# Mutating a nanobody against a RelE/ParE family toxin

The target was a type II toxin-antitoxin system RelE/ParE family toxin from Acidobacteriota.

Target sequence: MAGSGDPQEGFAAGFTPAGPQKVKRTGLRLSEAAAADIVEQADRYKEQSGPPLAKRWEKAVTSALLRVLENPRAGTICTFRRAELSGVRRVPVAGFRKHLIFYQFRGAEILVLRVLHGARDLESLR

Starting nanobody, numbered sequentially along the chain: QVQLQESGGGLVQAGGSLRLSCAASERTLILYAVGWFRQGPGKEREFAAAIIAITGRTYYADSVKGRFTISRDNDKNTVYLQMNSLKPDDTAVYYCAANRYENSDDLDNPDGYDYWGQGTQVTVSS

Predicted structure:
Amino acid sequence: MAGSGDPQEGFAAGFTPAGPQKVKRTGLRLSEAAAADIVEQADRYKEQSGPPLAKRWEKAVTSALLRVLENPRAGTICTFRRAELSGVRRVPVAGFRKHLIFYQFRGAEILVLRVLHGARDLESLR
Amino acid sequence: QVQLQESGGGLVQAGGSLRLSCAASERTLILYAVGWFRQGPGKEREFAAAIIAITGRTYYADSVKGRFTISRDNDKNTVYLQMNSLKPDDTAVYYCAANRYENSDDLDNPDGYDYWGQGTQVTVSS
């Protein structure tokens, strides 16, 4: 019978016991820049309006990242000229709609590159 | 489905220090709130400290403020509790707990955490 993960080599097609078990798990990491973006914006909201707004920002970003983890290909594809920005997608932060999460999805990994106000800043920042 | 493993407990004299670690099996700890709870002899489980992994924002029970410091390393999927100036009243089994942050508001309530470690004993002698 099929186990979870990838099927077997040299075994019958209907069911698979495993060779090396591969449960595909999408990972998510923040670049150092993206982590700083999130914290700095939380700090700005705390200064401007106090802890409740900062908390809402943190939850909104967490929720947006969860949605990316659940459906990494749903983000809008960005068209940048630089090769290192190939495959970048963006999603808005719900409730903070001018803030966009820019990320790449390759294999089983999501790398969050930046969390910025406005899309054009990513290409100019390199 | 995160699995949590505490370590670092032991016997220490009053005034001493210990550092507890909570290692998580899931690479996406950044989406979690993580708390430390403790249960002393004959007592109910009580809140000690919590951290929001995405920003590092922290919360402390009044009984440990200024003595305990919670921190995290998202790349290692680990949360730490540095305990300084330990008192005999700090003697307890210490539990690490986690829940997805987008669903958490009462970080000091053990009922708000879905995943729990097995606990590590801390004993502070007079």
């Amino acid at each position: 019978m099929a186990g979870s993960g990838d099927p077997q080599e040299g075994f019958a097609a209907g069911f698979t016991p495993a060779g090396p078990q591969k449960v595909k798990r999408t990972g998510l990491r923040l670049s150092e820049a993206a982590a700083a973006d999130i914290v700095e914006q939380a700090d700005r909201y705390k200064e401007q309006s106090g802890p409740p707004l900062a908390k809402r920002w943190e939850k909104a970003v967490t929720s947006a990242l969860l949605r990316v983890l659940e459906n990494p290909r749903a983000g809008t594809i960005c068209t940048f000229r630089r090769a290192e920005l190939s495959g970048v997608r963006r999603v808005p932060v719900a409730g903070f709609r001018k803030h966009l999460i820019f990320y790449q999805f390759r294999g089983a990994e999501i790398l969050v590159l930046r969390v910025l106000h406005g899309a054009r800043d990513l290409e100019s920042l390199r | 489905q995160v699995q949590l493993q505490e370590s670092g407990g032991g016997l220490v004299q009053a005034g001493g220090s210990l550092r507890l670690s909570c290692a998580a099996s899931e690479r996406t700890l950044i989406l979690y709130a993580v708390g430390w709870f403790r249960q002393g002899p004959g007592k109910e489980r009580e809140f000690a400290a919590a951290i929001i992994a995405i920003t590092g924002r922290t919360y402390y029970a009044d009984s440990v403020k200024g003595r305990f410091t919670i921190s995290r390393d998202n790349d290692k999927n680990t949360v730490y509790l540095q305990m300084n100036s330990l008192k005999p009243d700090d003697t307890a089994v210490y539990y690490c707990a986690a829940n997805r942050y987008e669903n958490s508001d009462d970080l000091d309530n053990p009922d708000g955490y879905d995943y729990w470690g097995q606990g590590t004993q801390v004993t502070v002698s007079s």

All structures were predicted, and all changes in binding were computed from them rather than measured.

## Mutant 1: I52->V

The calculation favored I52->V in the binder's CDR2, and this mutant became the incumbent, the design on which further mutations were made. Isoleucine had only grazed target E58, and valine, one carbon smaller, did the same. The contacts therefore did not explain the gain.

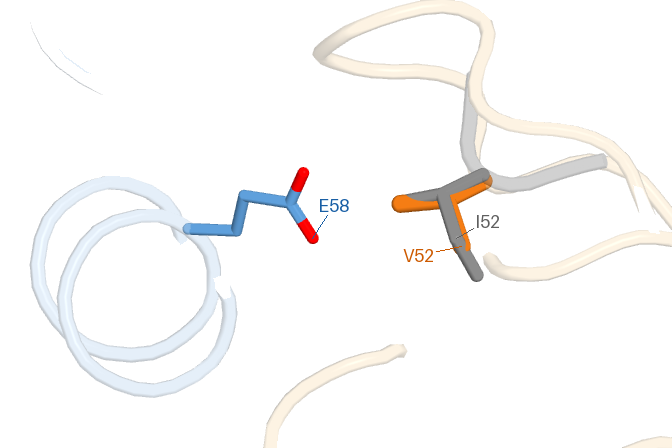
I52->V beside target E58, with the old side chain in gray, the new one in orange and the target in blue. Only one of the repeated predictions is pictured each time, with dashes for its possible hydrogen bonds; the text goes by what most predictions agree on, which may be fewer bonds.

## Mutant 2: E102->S

E102->S in CDR3 made no appreciable difference and was not kept. Glutamate had rested against target S63 and formed a hydrogen bond with it. The shorter serine retained the contact without the bond, suggesting that this bond added little.

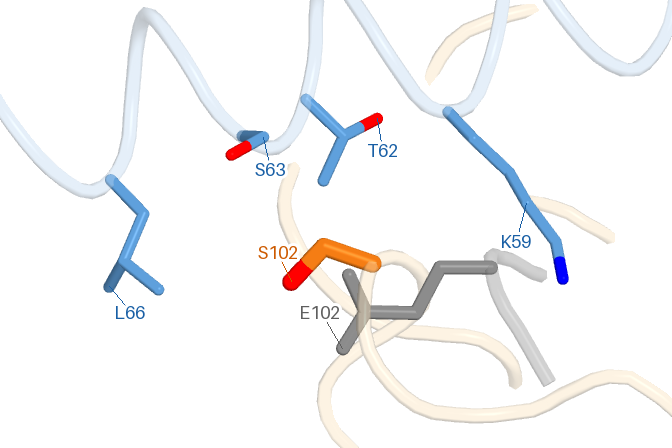
E102->S with target K59, T62, S63 and L66.

## Mutant 3: T28->W + R57->Y + E102->S

The combination T28->W + R57->Y + E102->S was strongly disfavored and discarded. In the incumbent, T28 in CDR1 lay against target L69, and R57 in CDR2 formed a salt bridge with target E58. The mutant could not be placed reliably, leaving its contacts unknown. Because E102->S alone had been neutral, suspicion fell on tryptophan's bulk or the loss of arginine's charge, though neither was tested separately.

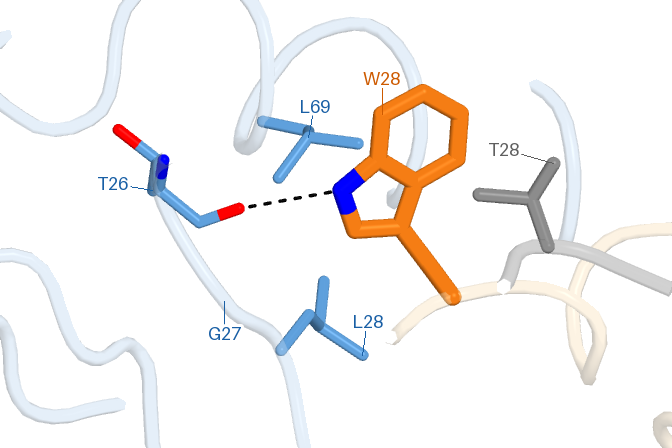
T28->W with target T26, G27, L28 and L69.

## Mutant 4: V52->I + R100->G + Y101->L

The calculation heavily disfavored V52->I + R100->G + Y101->L, so the incumbent stood. In CDR3, glycine gave up R100's contact with target L66. Leucine lost Y101's hydrogen bond to target E58 but still met E58 and K59, and added T62. The binder shifted, and its T28 left target L69. Undoing the earlier gain at position 52 probably contributed, and glycine may have loosened the loop, but the effects could not be separated.

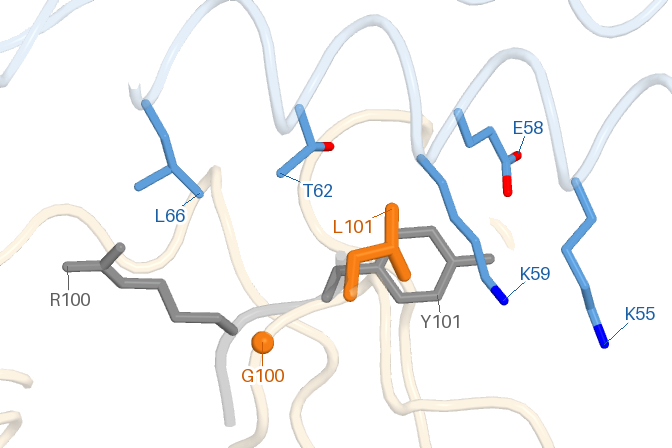
Y101->L + R100->G with target K55, E58, K59, T62 and L66.

## Mutant 5: I54->G

On its own, I54->G in CDR2 was sharply disfavored, and it was dropped. Isoleucine had nestled against target I38 and V61, whereas glycine merely brushed target L30 and A35. Neighboring binder residue T55 lost both its packing and its hydrogen bond with target E58. New contacts elsewhere, including a salt bridge from binder R57 to target D43, did not compensate. This hydrophobic patch apparently needed a well-fitting side chain to cover it.

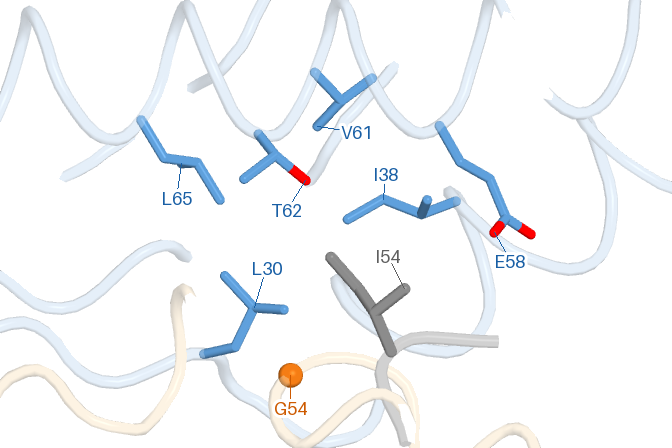
I54->G amid target L30, I38, E58, V61, T62 and L65.

## Mutant 6: R27->H

The calculation was indifferent to R27->H in CDR1, and arginine stayed. It had touched target G27 and formed a salt bridge with target E109, while histidine found no lasting partner. Binder T28 also lost target L69. These contacts seemed dispensable, perhaps because exposed charges can be satisfied nearly as well by water.

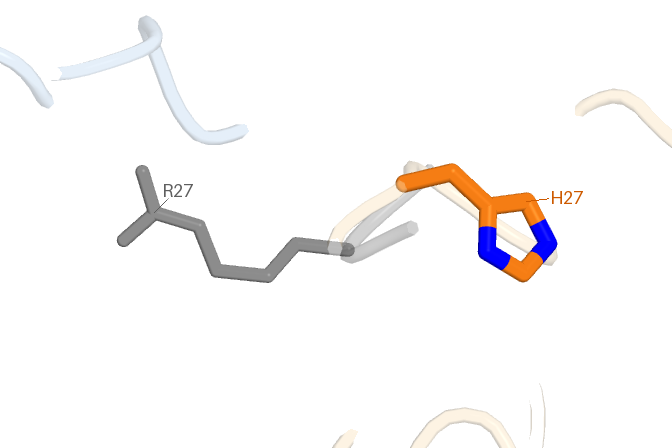
R27->H, with the old binder laid onto the new pose and no target residue near enough to draw.

## Mutant 7: A33->P

A33->P in CDR1 was disfavored by a wide margin and rejected. Neither residue consistently touched the target, yet binder L31 lost target T62, binder Y101 lost its packing against target E58, and binder S104 lost its backbone hydrogen bond to target K59. Proline restricts the backbone and removes an amide hydrogen, so it may have distorted the support for both CDR1 and CDR3.

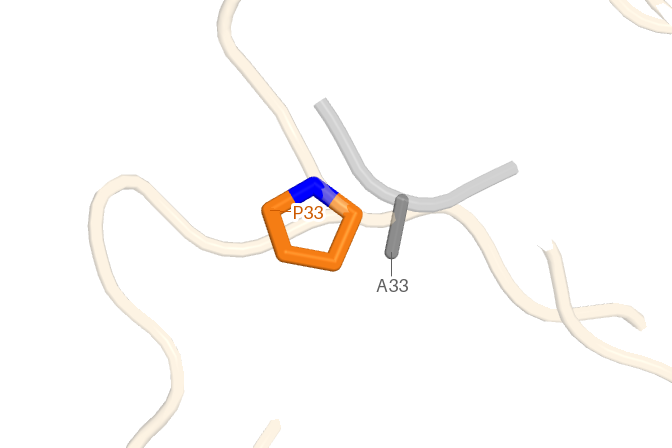
A33->P, with no target residue close enough to show.

## Mutant 8: R100->I

R100->I came out about level with the incumbent and was not adopted. Like arginine, isoleucine leaned on target L66, suggesting that this position needed no positive charge. Binder I54 gained contact with target E58, and binder E102 gained a salt bridge with target R67, without a net predicted benefit.

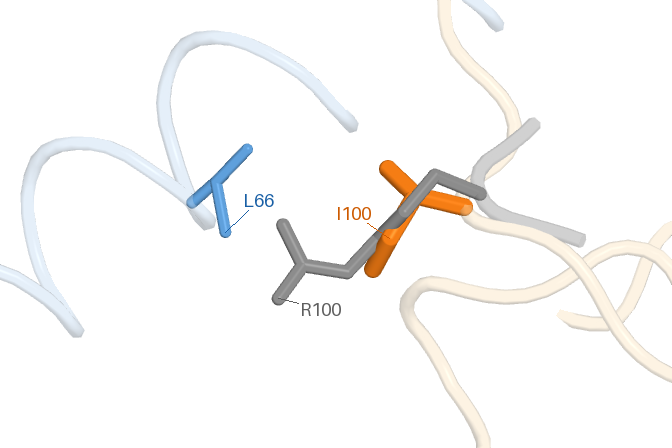
R100->I beside target L66.

## Mutant 9: I30->F + Y59->L + Y101->L

Together, I30->F + Y59->L + Y101->L were favored by the calculation, and all were carried forward. In CDR1, the larger phenylalanine kept isoleucine's contact with target L30 and also reached target L28, both hydrophobic strand residues. In CDR2, Y59->L removed a glancing contact with target K55. Binder L101 stayed against target E58 and K59 without tyrosine's hydrogen bond.

Elsewhere, binder I54 exchanged target V61 for T62, while binder T28 and T55 lost target L69 and V39, respectively. Better coverage of the strand was a plausible source of the gain, but no single mutation could be credited.

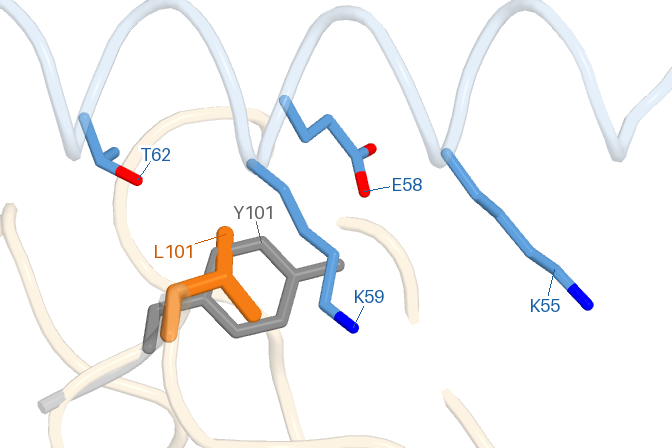
Y101->L with target K55, E58, K59 and T62.

## Mutant 10: F30->S + I54->L + R100->W

Against the new incumbent, F30->S + I54->L + R100->W was strongly disfavored and set aside. Small, polar serine lost phenylalanine's contacts with target L28 and L30. Binder L54 kept target I38 but traded T62 for V61, and binder W100 remained against target L66. The pose moved, adding a salt bridge from binder E26 to target R25 and contact between binder L101 and target T62. Uncovering the strand leucines may have been costly, although the other mutations could also have hurt.

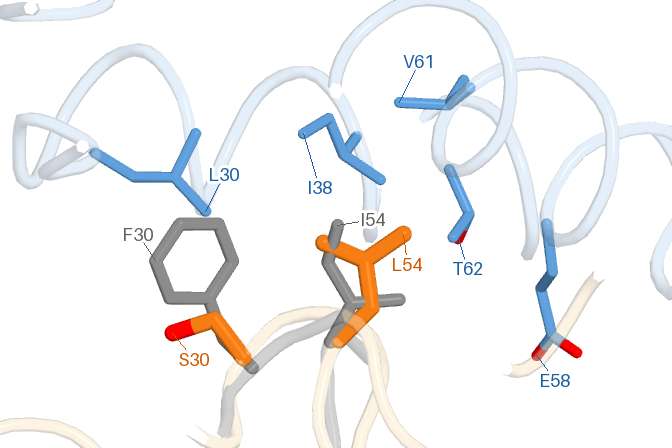
I54->L + F30->S with target L30, I38, E58, V61 and T62, the old binder overlaid on the new pose.

## Mutant 11: F30->L + I54->W + T55->R

The calculation strongly disfavored F30->L + I54->W + T55->R, and none was retained. No dependable pose emerged. In the incumbent, F30 covered the target's strand leucines, I54 met target I38 and T62, and T55 hydrogen-bonded to target E58. Two much larger neighbors in CDR2 might have crowded the target's helices, but that remained conjecture.

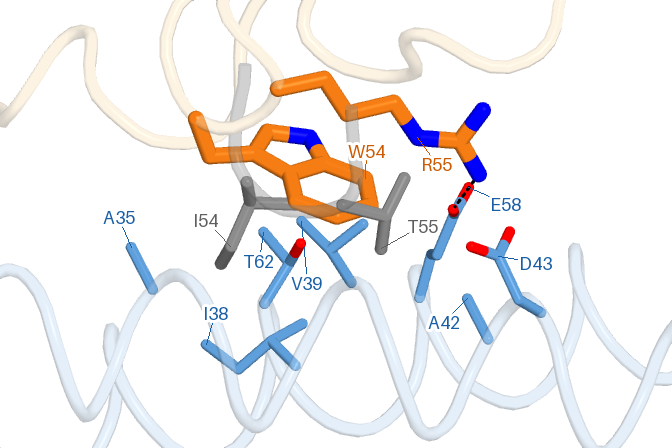
I54->W + T55->R with target A35, I38, V39, A42, D43, E58 and T62.

## Mutant 12: F30->W + R100->P + S104->P

F30->W + R100->P + S104->P was heavily disfavored, leaving the incumbent in place. The predicted complex was too uncertain to show what became of the contacts with target L28, L30, L66 and K59. Two prolines could have reshaped CDR3, where S104's backbone had bonded to target K59, or tryptophan could have fitted the strand poorly.

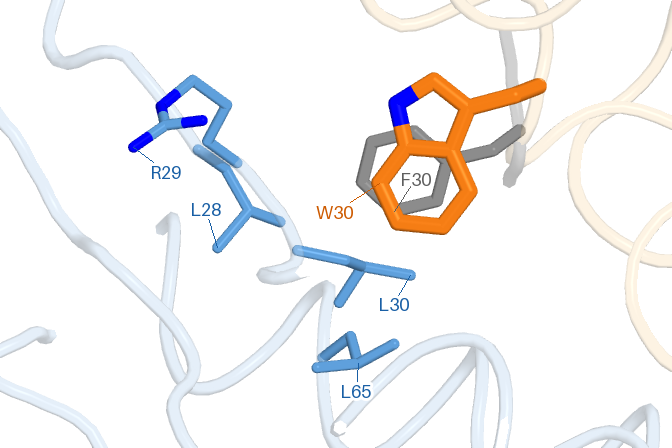
F30->W with target L28, R29, L30 and L65, the mutant laid onto the incumbent's pose.

## Mutant 13: I54->Y

The single mutation I54->Y was disfavored by a large margin and abandoned. Isoleucine had fitted against target I38 and T62, but with tyrosine the binder had no trustworthy placement. Taken with the glycine result, this suggested a snug site that suited a medium-sized aliphatic side chain better than either a gap or a large ring.

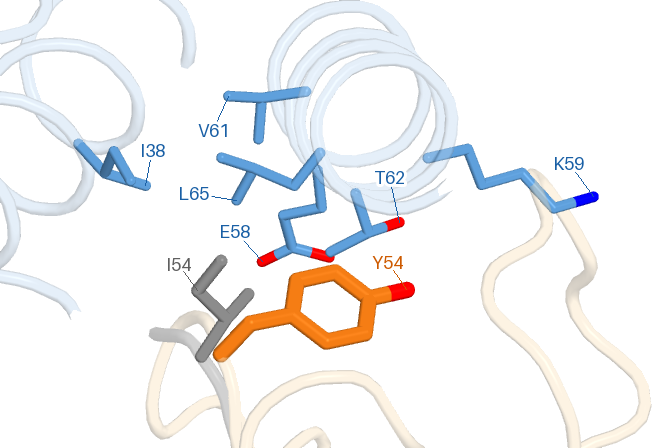
I54->Y with target I38, E58, K59, V61, T62 and L65, the mutant overlaid on the incumbent's pose.

## Mutant 14: D105->E

D105->E in CDR3 was neither favored nor disfavored, so aspartate remained. It had formed a salt bridge with target K59, whereas the longer glutamate made no persistent contact despite carrying the same charge. As with binder R27, the bridge appeared to contribute little.

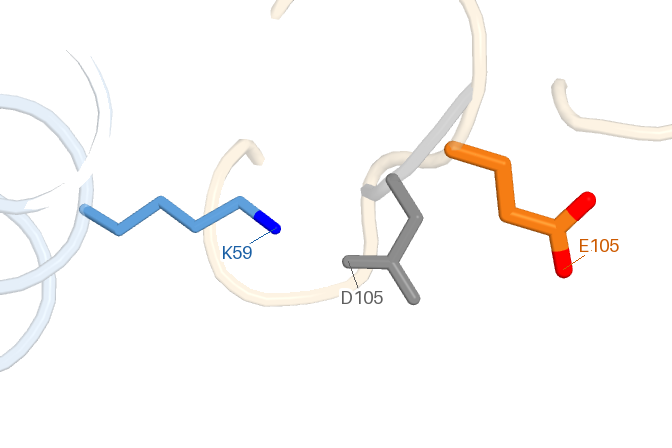
D105->E near target K59.

## Mutant 15: R100->L

The calculation favored R100->L, which became the incumbent. Arginine had lain against target L66, while leucine only skimmed it in a shifted pose, so direct contact did not account for the gain. Removing the charge seemed an incomplete explanation too, since isoleucine had been neutral here, albeit in an earlier incumbent.

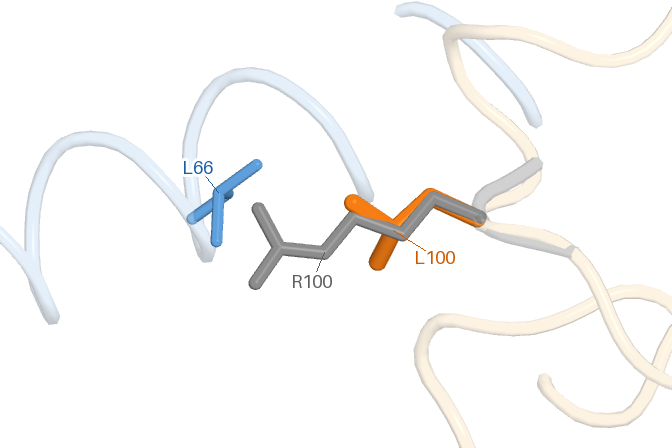
R100->L beside target L66, with the old binder laid onto the new pose.

## The final design and what the target wanted

Mutant 15 was the best design overall, carrying I30->F + I52->V + Y59->L + R100->L + Y101->L. The calculation strongly favored it over the starting nanobody, and its interface was predicted with confidence.

Final sequence: QVQLQESGGGLVQAGGSLRLSCAASERTLFLYAVGWFRQGPGKEREFAAAIVAITGRTLYADSVKGRFTISRDNDKNTVYLQMNSLKPDDTAVYYCAANLLENSDDLDNPDGYDYWGQGTQVTVSS

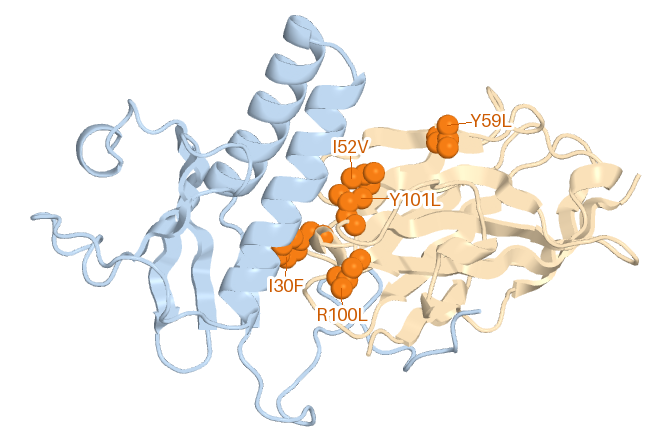
The final complex, with the target in pale blue, the binder in pale orange and side chains that differ from the start as orange spheres.

The predictions favored a binder with well-fitted hydrophobic side chains on all three loops. Binder F30 covered target L28 and L30, binder L31 met target T62 and L65, and binder L101 lay along target E58 and K59. The clearest evidence was for isoleucine at binder position 54, against target I38 and T62. Valine at 52 and leucine at 100 were each favored individually despite scant contact.

Polar binder residues completed the interface: T55 and R57 engaged target E58, E102 engaged target S63 and R67, and D105 and the S104 backbone engaged target K59. Binder R57 also sat near the like charge of target K55. E102 and D105 each tolerated a substitution, while T55, R57 and S104 were never mutated alone.

The predictions argued most directly against glycine or tyrosine at binder position 54 and proline at 33. Serine at 30, glycine or proline in CDR3, and bulkier residues at 28 or 55 warranted caution, though they were disfavored only in combination with other mutations.